# Side-chain replacements in a minibinder for a SEC-C domain-containing protein

## The site

The site on this SEC-C domain-containing protein from Flavobacteriaceae posed a problem of mixed chemistry. Nonpolar side chains on its strands lay among charged residues and polar loops, so a binder had to cover the former without depriving the latter of water or other partners. The starting design was a helical minibinder of 91 residues. All structures and changes in binding described here were computed rather than measured.

Target sequence: MNSALKKDIHEFLNTYYNFKITKNESCVVLSGFIDVFDVDDVLWGNYDINVFVPTKNYPHVTPIVVETSKNIDRSWDFHISDEGLCCLAIPHKLILEQRSGINIINFYKKFIYPFFANHQYKLKTGKYANGEFAHHEKGILQFYKEELETDNLLYIEKIIHVGIGKLKVGNNDLCPICSENKFKRCCKIKVLKIEKYGLEQLKKDLEIVKNEMLEHRNL

Starting binder sequence: DEEEEKEIIREIEQYLKVLIFLLKVMNGYDDDGDFLLMSPETMYEMMEFLIPELMKMLKEMIKDNKKDNDDDDKEKYKALLKIAEILKEEL

This is the structural model for those sequences.
Amino acid sequence: MNSALKKDIHEFLNTYYNFKITKNESCVVLSGFIDVFDVDDVLWGNYDINVFVPTKNYPHVTPIVVETSKNIDRSWDFHISDEGLCCLAIPHKLILEQRSGINIINFYKKFIYPFFANHQYKLKTGKYANGEFAHHEKGILQFYKEELETDNLLYIEKIIHVGIGKLKVGNNDLCPICSENKFKRCCKIKVLKIEKYGLEQLKKDLEIVKNEMLEHRNL
Amino acid sequence: DEEEEKEIIREIEQYLKVLIFLLKVMNGYDDDGDFLLMSPETMYEMMEFLIPELMKMLKEMIKDNKKDNDDDDKEKYKALLKIAEILKEEL
């Protein structure tokens, strides 16, 4: 176990008494439970979980969370696979955490506990607290619309094409996306925004955008 | 212990489920897996953990003759162990 992980696990266990190490191999498994309380300290729900923390590349990892108590219906409406794997956030958010490096204590606070608190909120109200976590392709499309500040799918497609290198452009070239300015003065900043998500994710995103445009065309 | 055996069986089932999920995602059979964000490096790291742990637990279940398990259960564990050995070799 590397020194960063050892330190972070020690602090995690000192903060969250209801967890313990159940495996300490090439992956550290933190096993425990989560109690979700309302503002009046009334217990809303309880979940048993395993947190799988890969050790080799820590802190540049994404821990995997499996809910073991079966207190969440296995459906994508609740963002959990048939196998119990929890969809903690859209991939783009988790990629940034992985690249910058995580701290398991902060990762728990930011992604793990809120997943279960939001499940309880959904059960109580019929909707998620943040209101807009769409699953699959719709969530990724909405992400790009917000990130690039546009609803124009063709524009989004062209930005991604430049980002993956399928559409080549120099900084001083007339922008092939907007056709109004030098690339460096208009669309380059948006390409740079999305390049941080990495080539493999961008290729998947491109297919989603293309499929969405095709479906609209056939309506 | 009977309770200890039940916990080992639950752990085998969980690890098998996670491993099957990873194999589906890596082979393109489950687009939903892309949504959970596991880089290829993370998926390999998880399999390098899961497979040896499964083999260890399956060997324990096969070796234990204290239980009144029928031969069908032992044969299932042996088949799973053989599959796990093949997967380990592919890593």

Helix 1 of the binder ran past target residues Lys23, Asn50, Phe52 and Glu83, while helix 2 met the target's Trp76 and His136. A loop then led into helix 3, which covered the target's Val29, Phe52 and Ile64.

## The contact helices and the connecting loop

In the first round, the Gln14→Ser/Phe21→Leu/Glu45→Lys variant was assessed, and the predicted effect on binding was strongly detrimental. Binder Gln14 had hydrogen-bonded to target Asn50, binder Phe21 had rested on target Ser81, Glu83 and Leu85, and binder Glu45 had bonded to the backbone of target Lys56. The variant could not be placed reliably on the target, so its contacts were unknown. Reversing a charge beside a target lysine may have been costly, but no replacement was isolated. The starting design remained the running best.

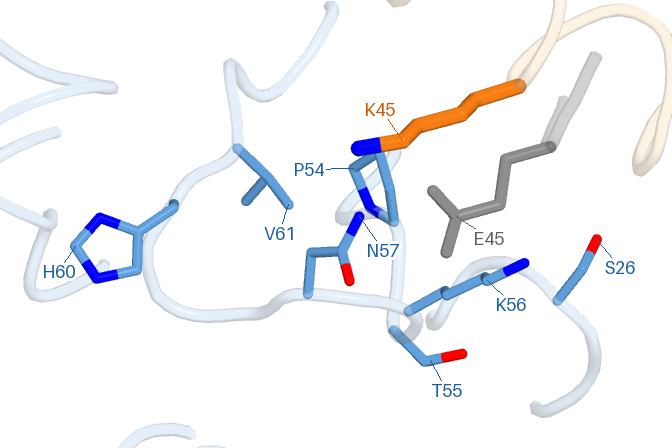
Glu45→Lys beside target Pro54, Lys56 and Asn57, with the old side chain in gray, the new one in orange and target residues in blue. Here and below, any dashes link polar atoms that lie close in one sampled model; a bond that most other predictions lack is treated as absent in the text.

When Leu37→Asn was put into the binder in round 2, predicted affinity for the target rose. The leucine, in the loop after helix 2, had only grazed target Thr62 and Leu94. Asparagine lay against that same Leu94 and hydrogen-bonded to target Thr62 and Gln98. This partly polar spot seemed ill suited to leucine, although the gain could have come from its removal as much as from the new bonds. Asn37 was carried forward.

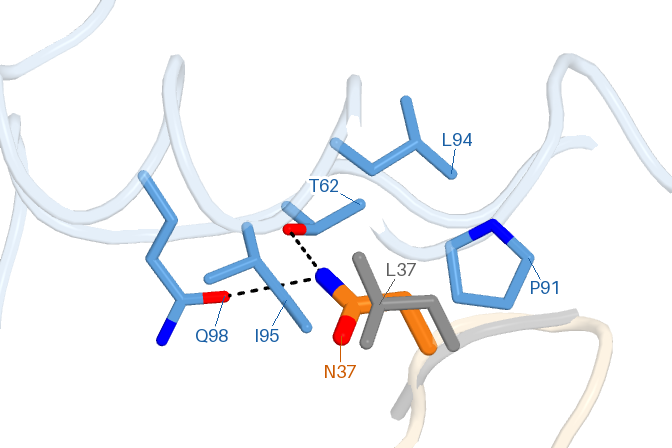
Leu37→Asn among target Thr62, Leu94 and Gln98.

When Met46→Leu/Phe49→Tyr/Glu53→Tyr was introduced into the running best in round 3, modelled binding was greatly weakened. Within helix 3, Leu46 still met target Phe52 and Ile64, and Tyr49 covered much the same surface as phenylalanine. Tyr53, however, found no lasting partner, and target Lys23 lost its salt bridges to binder Glu53 and Glu11. Leaving this lysine without its countercharges was a plausible cause, though the other replacements may have contributed.

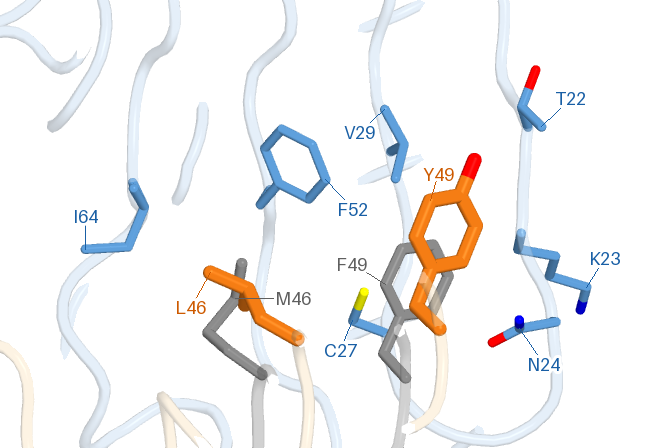
Phe49→Tyr and Met46→Leu with target Lys23, Val29, Phe52 and Ile64.

Relative to the running best, Lys56→Ala in round 4 was predicted to bind worse. This helix 3 lysine had made only glancing contact with target Glu25, and alanine made none that persisted. Direct contacts therefore explained little. Because charges act at a distance, the lysine may have eased the repulsion between target Glu25 and binder Glu53.

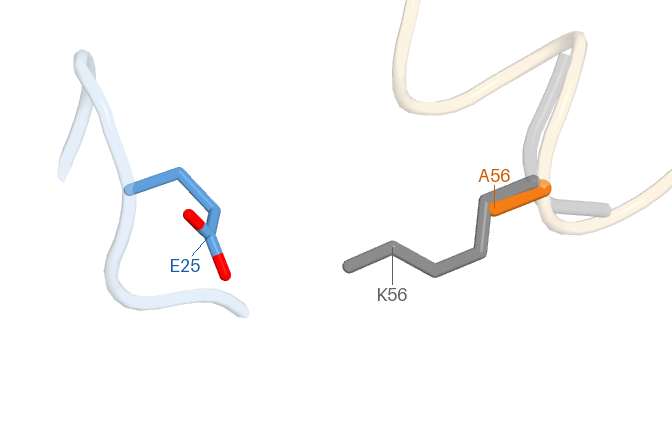
Binder Lys56→Ala near target Glu25.

One would expect the Gln14→Ser/Lys17→Tyr/Lys56→Pro variant of round 5 to bind far more weakly than the running best. In helix 1, Ser14 kept the hydrogen bond to target Asn50 but no longer reached target Val66. Binder Tyr17 stayed against target Glu83 and removed a positive charge from beside target Lys70. New salt bridges formed along that helix, while the one from binder Glu11 to target Lys23 disappeared. Proline, which lacks a backbone amide hydrogen, may have disturbed helix 3 besides removing the lysine, but its share of the loss was unresolved.

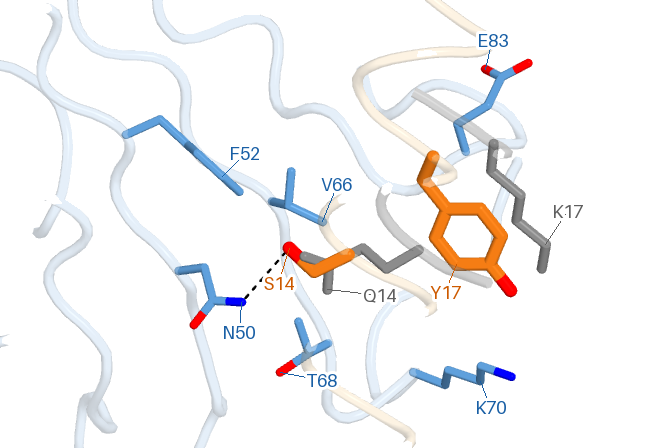
Gln14→Ser and Lys17→Tyr with target Asn50, Val66, Lys70 and Glu83.

## Helix 2 and its neighbours

Against the target, the Glu45→Gln form of round 6 was predicted to perform on a par with the running best. In that background, the helix 3 glutamate only skimmed the target loop around Pro54, and glutamine settled against this proline. Binder Leu36 gained contact with target Trp76, while binder Asn37 lost its bonds to target Thr62 and Gln98. These shifts either cancelled or mattered little, and the replacement was not kept.

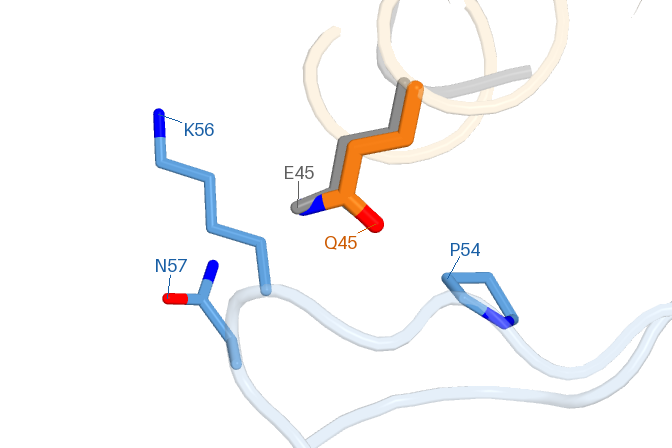
Glu45→Gln beside target Pro54, Lys56 and Asn57.

Round 7 assessed Phe21→Tyr/Asp34→Glu/Phe35→Tyr, and the computed effect was detrimental. Binder Tyr21 preserved the contacts with target Glu83 and Leu85. In helix 2, lengthening Asp34 broke its salt bridge with target Lys204, and Tyr35 exchanged target Ile140 for Trp76 while remaining on His136. Binder Asn37 again lost its hydrogen bonds. Even conservative replacements could thus rearrange this region, although none could be blamed individually.

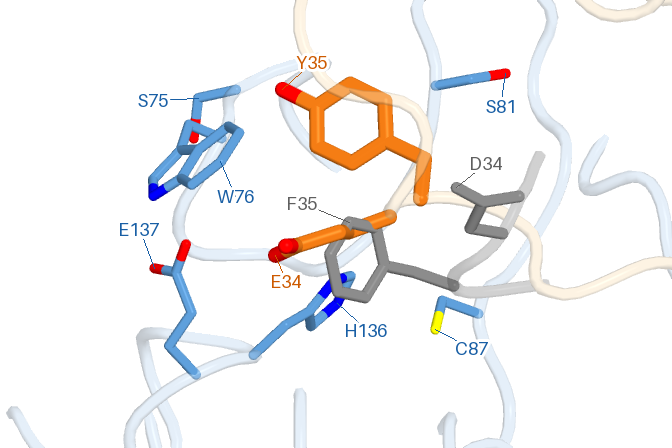
Phe35→Tyr and Asp34→Glu near target Trp76, His136 and Glu137, with the old binder superimposed on the new pose.

With Pro40→Ser placed in the binder in round 8, predicted affinity held. The proline, at the start of helix 3, had no stable partner, whereas serine bonded to target Glu200 through its hydroxyl and backbone. Other contacts lapsed, including that of binder Gln14 with target Val66. Surface hydrogen bonds compete with water, which may explain the absence of a net gain. Proline was retained.

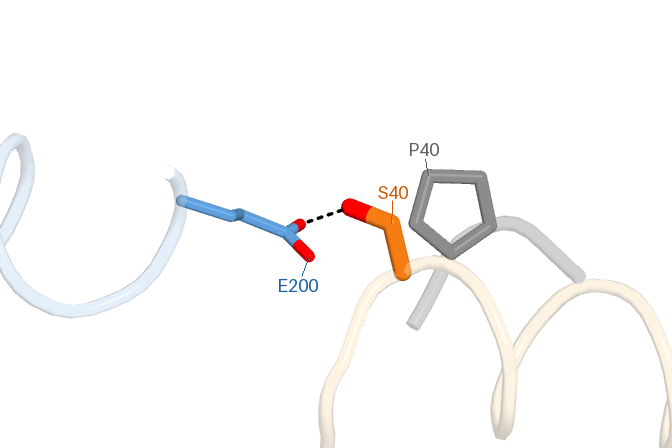
Pro40→Ser with target Glu200.

When Phe21→Leu/Phe35→Arg/Met38→Ile was introduced in round 9, modelled binding was improved. Binder Leu21 still lay on target Glu83 and Leu85, and Ile38, in the binder's loop, still lay on target Ile64. Binder Arg35 met target Trp76 and His136, where phenylalanine had met His136 and Ile140. Arginine can pair its flat, cationic head with aromatic rings while tolerating water, which may have suited this position.

Elsewhere, binder Val18 reached target Leu85, binder Leu36 reached target Ser81, and binder Asn37 bonded to the backbone of target Ala89. Binder Lys17 no longer sat close to target Lys70, although binder Asp34 lost its salt bridge. The credit belonged to the three replacements jointly, and all were carried forward. Leu21 had also appeared in round 1, so its presence alone did not decide an outcome.

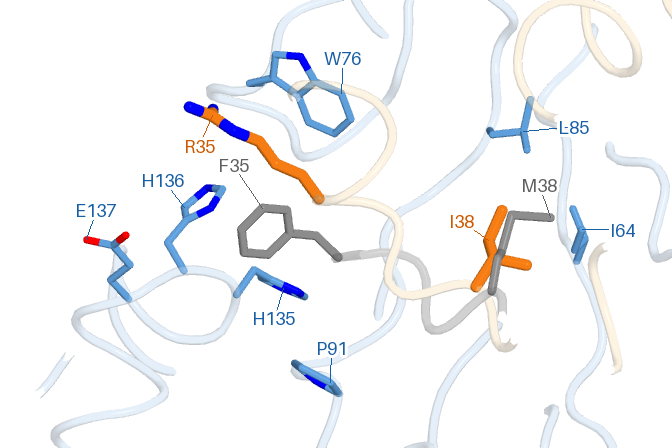
Phe35→Arg and Met38→Ile with target Ile64, Trp76 and His136.

## The start of helix 3 and the periphery

Relative to the new running best, Glu45→Leu in round 10 was predicted to bind about the same. By this stage binder Glu45 was hydrogen-bonded to the target backbone from Thr55 to Asn57, and to the Asn57 side chain. Leucine could not make these bonds but stayed against target Pro54 and Lys56, while binder Glu41 took up a bond to target Asn57. That compensation, or the saved cost of dehydrating a carboxylate, may have balanced the loss. Glutamate stayed in place.

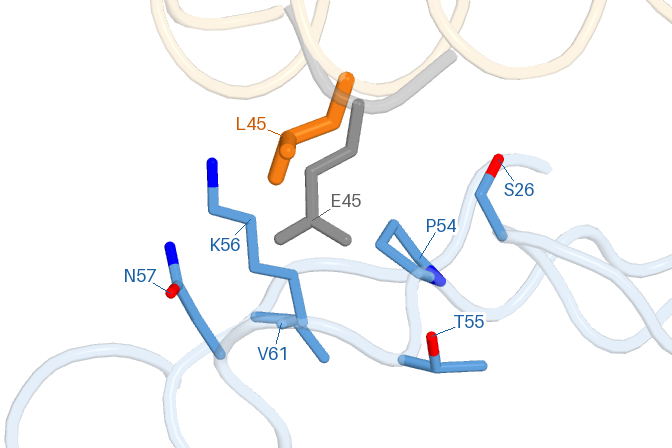
Glu45→Leu beside target Pro54, Thr55, Lys56 and Asn57.

One would expect Glu45→Gln, tried again on this background in round 11, to bind just as tightly as the running best. The amide kept hydrogen bonds to the backbone of target Thr55 and Lys56, and binder Glu41 switched from target Gln98 to Asn57. A negative charge at binder position 45 thus appeared dispensable, but the running best was unchanged.

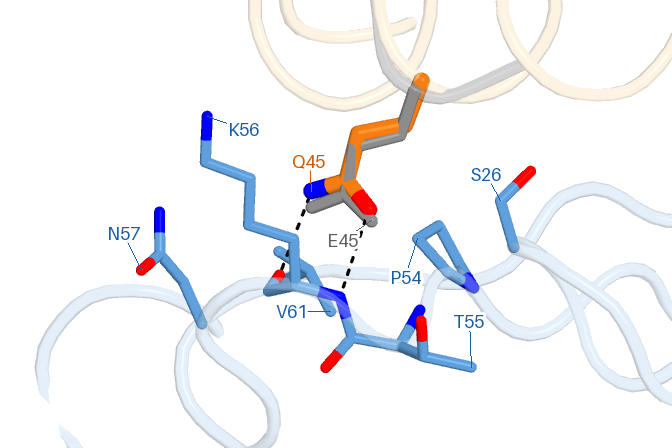
Glu45→Gln with the target loop from Pro54 to Asn57.

The Asn37→Gly/Pro40→Ser/Glu45→Gln form of round 12 performed, by computation, on a par with the running best and was not adopted. Binder Gly37 lost the bond to target Ala89 and only brushed target Pro91 and Leu94. Binder Ser40 scarcely reached target Glu200, and Gln45 behaved as before. The tolerance of glycine suggested that the gain in round 2 owed more to removing leucine than to any particular bond made by asparagine.

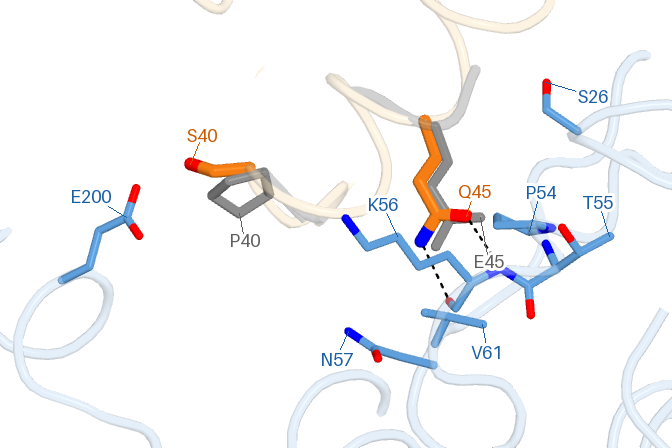
Glu45→Gln and Pro40→Ser with target Pro54, Lys56 and Glu200.

The Leu80→Ile variant was assessed in round 13, and its predicted effect was inconsequential. Neither side chain engaged the target from this position in helix 4, so exchanging one hydrophobic isomer for another presumably mattered little, even though binder Leu21 lost touch with target Leu85. Leucine was kept.

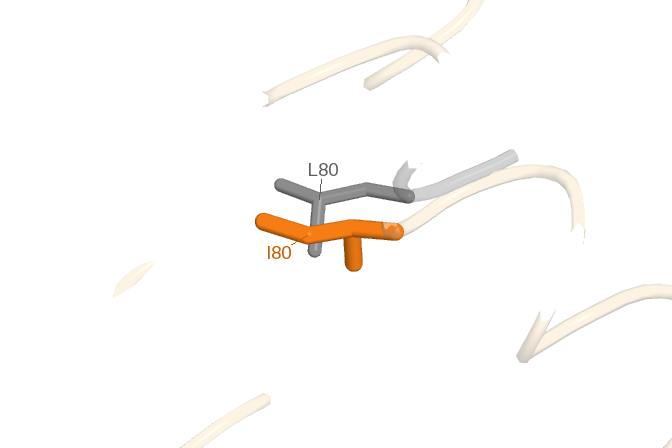
Leu80→Ile, with no target residue near enough to be drawn.

When Pro40→Ser was put into the binder alone in round 14, computed affinity again held. This time neither residue had a lasting contact with the target. The bonds to target Glu200 seen in round 8 apparently depended on the background, and the replacement was not taken up.

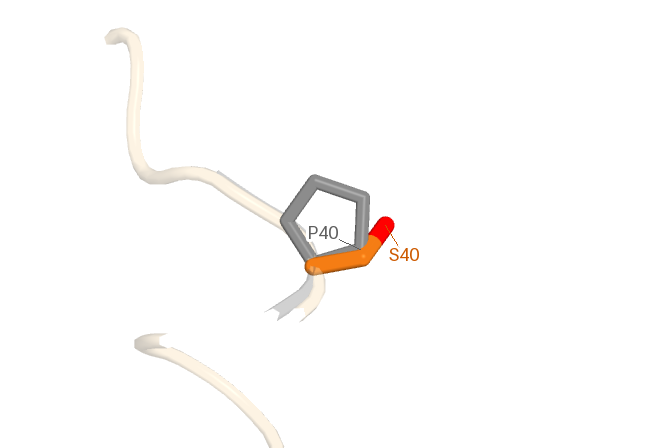
Pro40→Ser, with no target residue within drawing range.

## The target's strands and their borders

When Asn37→Leu/Thr42→Leu/Met46→Leu was introduced into the running best in round 15, predicted binding was severely weakened. The binder shifted on the target, and its Leu37 lay against target Cys87, Pro91 and His136 without the bond to Ala89. In helix 3, Leu42 touched target Thr62 and Ile64 but gave up threonine's hydrogen bond to the Thr62 backbone. Binder Leu46 held target Ile64 and lost Phe52. The added nonpolar bulk may have displaced the binder and covered polar groups without satisfying them. Leu46 had also featured in round 3, but was never tested alone.

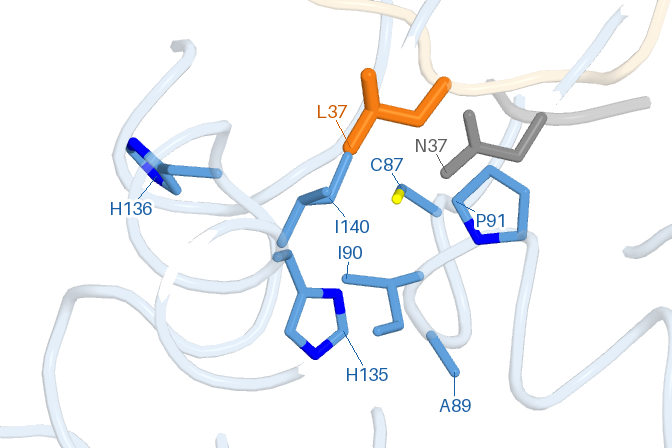
Asn37→Leu among target Cys87, Ala89, Pro91 and His136.

Relative to the running best, Tyr15→Asp/Val18→Phe/Glu48→Asp in round 16 was predicted to bind far worse. In helix 1, Tyr15 had covered target Lys23 and Phe52, and Val18 had met target Leu85. Glu48, in helix 3, had been marginal to the interface. No dependable arrangement of the complex emerged, so any explanation was conjectural. A carboxylate facing target Phe52, or a large ring in the space of a valine, could each have disrupted the fit.

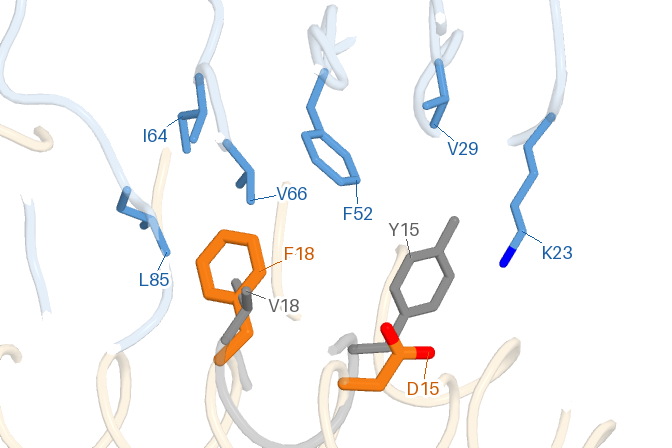
Val18→Phe and Tyr15→Asp with target Lys23, Phe52, Val66 and Leu85.

One would expect the Glu11→Thr/Glu53→Asp/Lys56→Glu variant of round 17 to bind much more weakly than the running best. Binder Thr11 gave up the salt bridge to target Lys23, although binder Asp53 preserved its own. Binder Lys56 had by now formed a salt bridge with target Glu25, and glutamate put a like charge in its place. Hydrogen bonds from helix 3 to the backbone of target Thr55 and Thr62 also lapsed. Poorer charge pairing was the likely cause, in keeping with round 4.

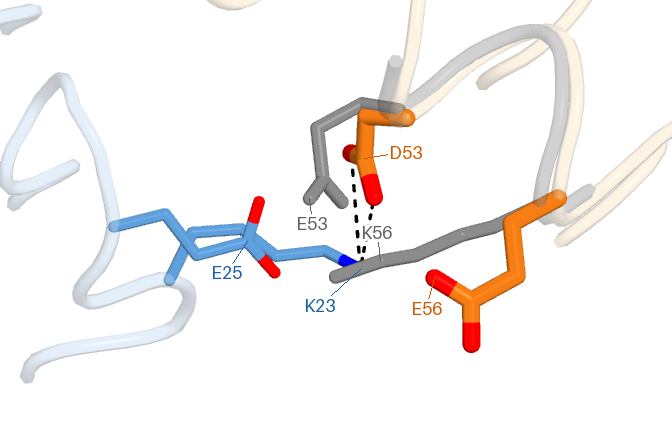
Binder Glu53→Asp and Lys56→Glu facing target Lys23 and Glu25.

## The interface as a whole

The best design overall was that of round 9, which differed from the start by Phe21→Leu/Phe35→Arg/Leu37→Asn/Met38→Ile. It was predicted to bind far better than the starting design, and its interface was modelled with confidence.

Final binder sequence: DEEEEKEIIREIEQYLKVLILLLKVMNGYDDDGDRLNISPETMYEMMEFLIPELMKMLKEMIKDNKKDNDDDDKEKYKALLKIAEILKEEL

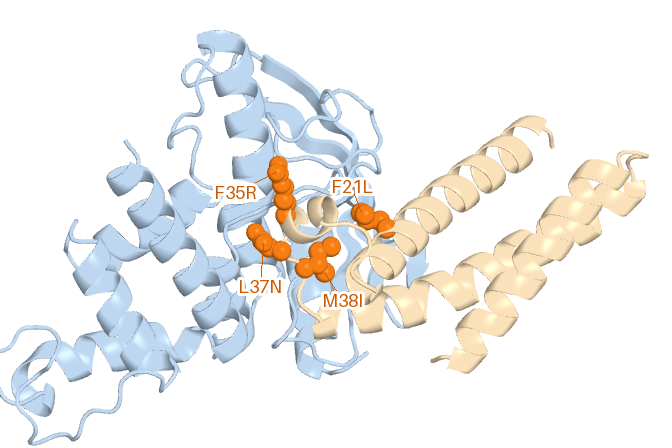
The final complex, with the target in pale blue, the binder in pale orange and the side chains that differ from the start as orange spheres.

The predictions favored nonpolar cover for the target's strands. Binder Tyr15, Met46 and Phe49 gathered around target Phe52, binder Val18 and Leu21 met target Leu85, and binder Ile38 met target Ile64. Next to these, binder Arg35 and Leu36 lay against target Trp76, and binder Gln14 and Thr42 supplied hydrogen bonds. Support for these choices came from contacts and combined replacements, so their separate contributions remained uncertain.

At the borders, the predictions favored acidic binder residues at 11 and 53 for target Lys23, and a lysine at binder position 56 for target Glu25. Binder position 37 was better served by asparagine than by leucine, with glycine tolerated in one combination, while positions 40 and 80 accepted the alternatives tried and position 45 accepted neutral ones. The predictions argued directly against removing binder Lys56. More tentatively, they argued against proline at that position, lysine at 45, leucines at 42 and 46, and added charge or bulk on the nonpolar face of helix 1.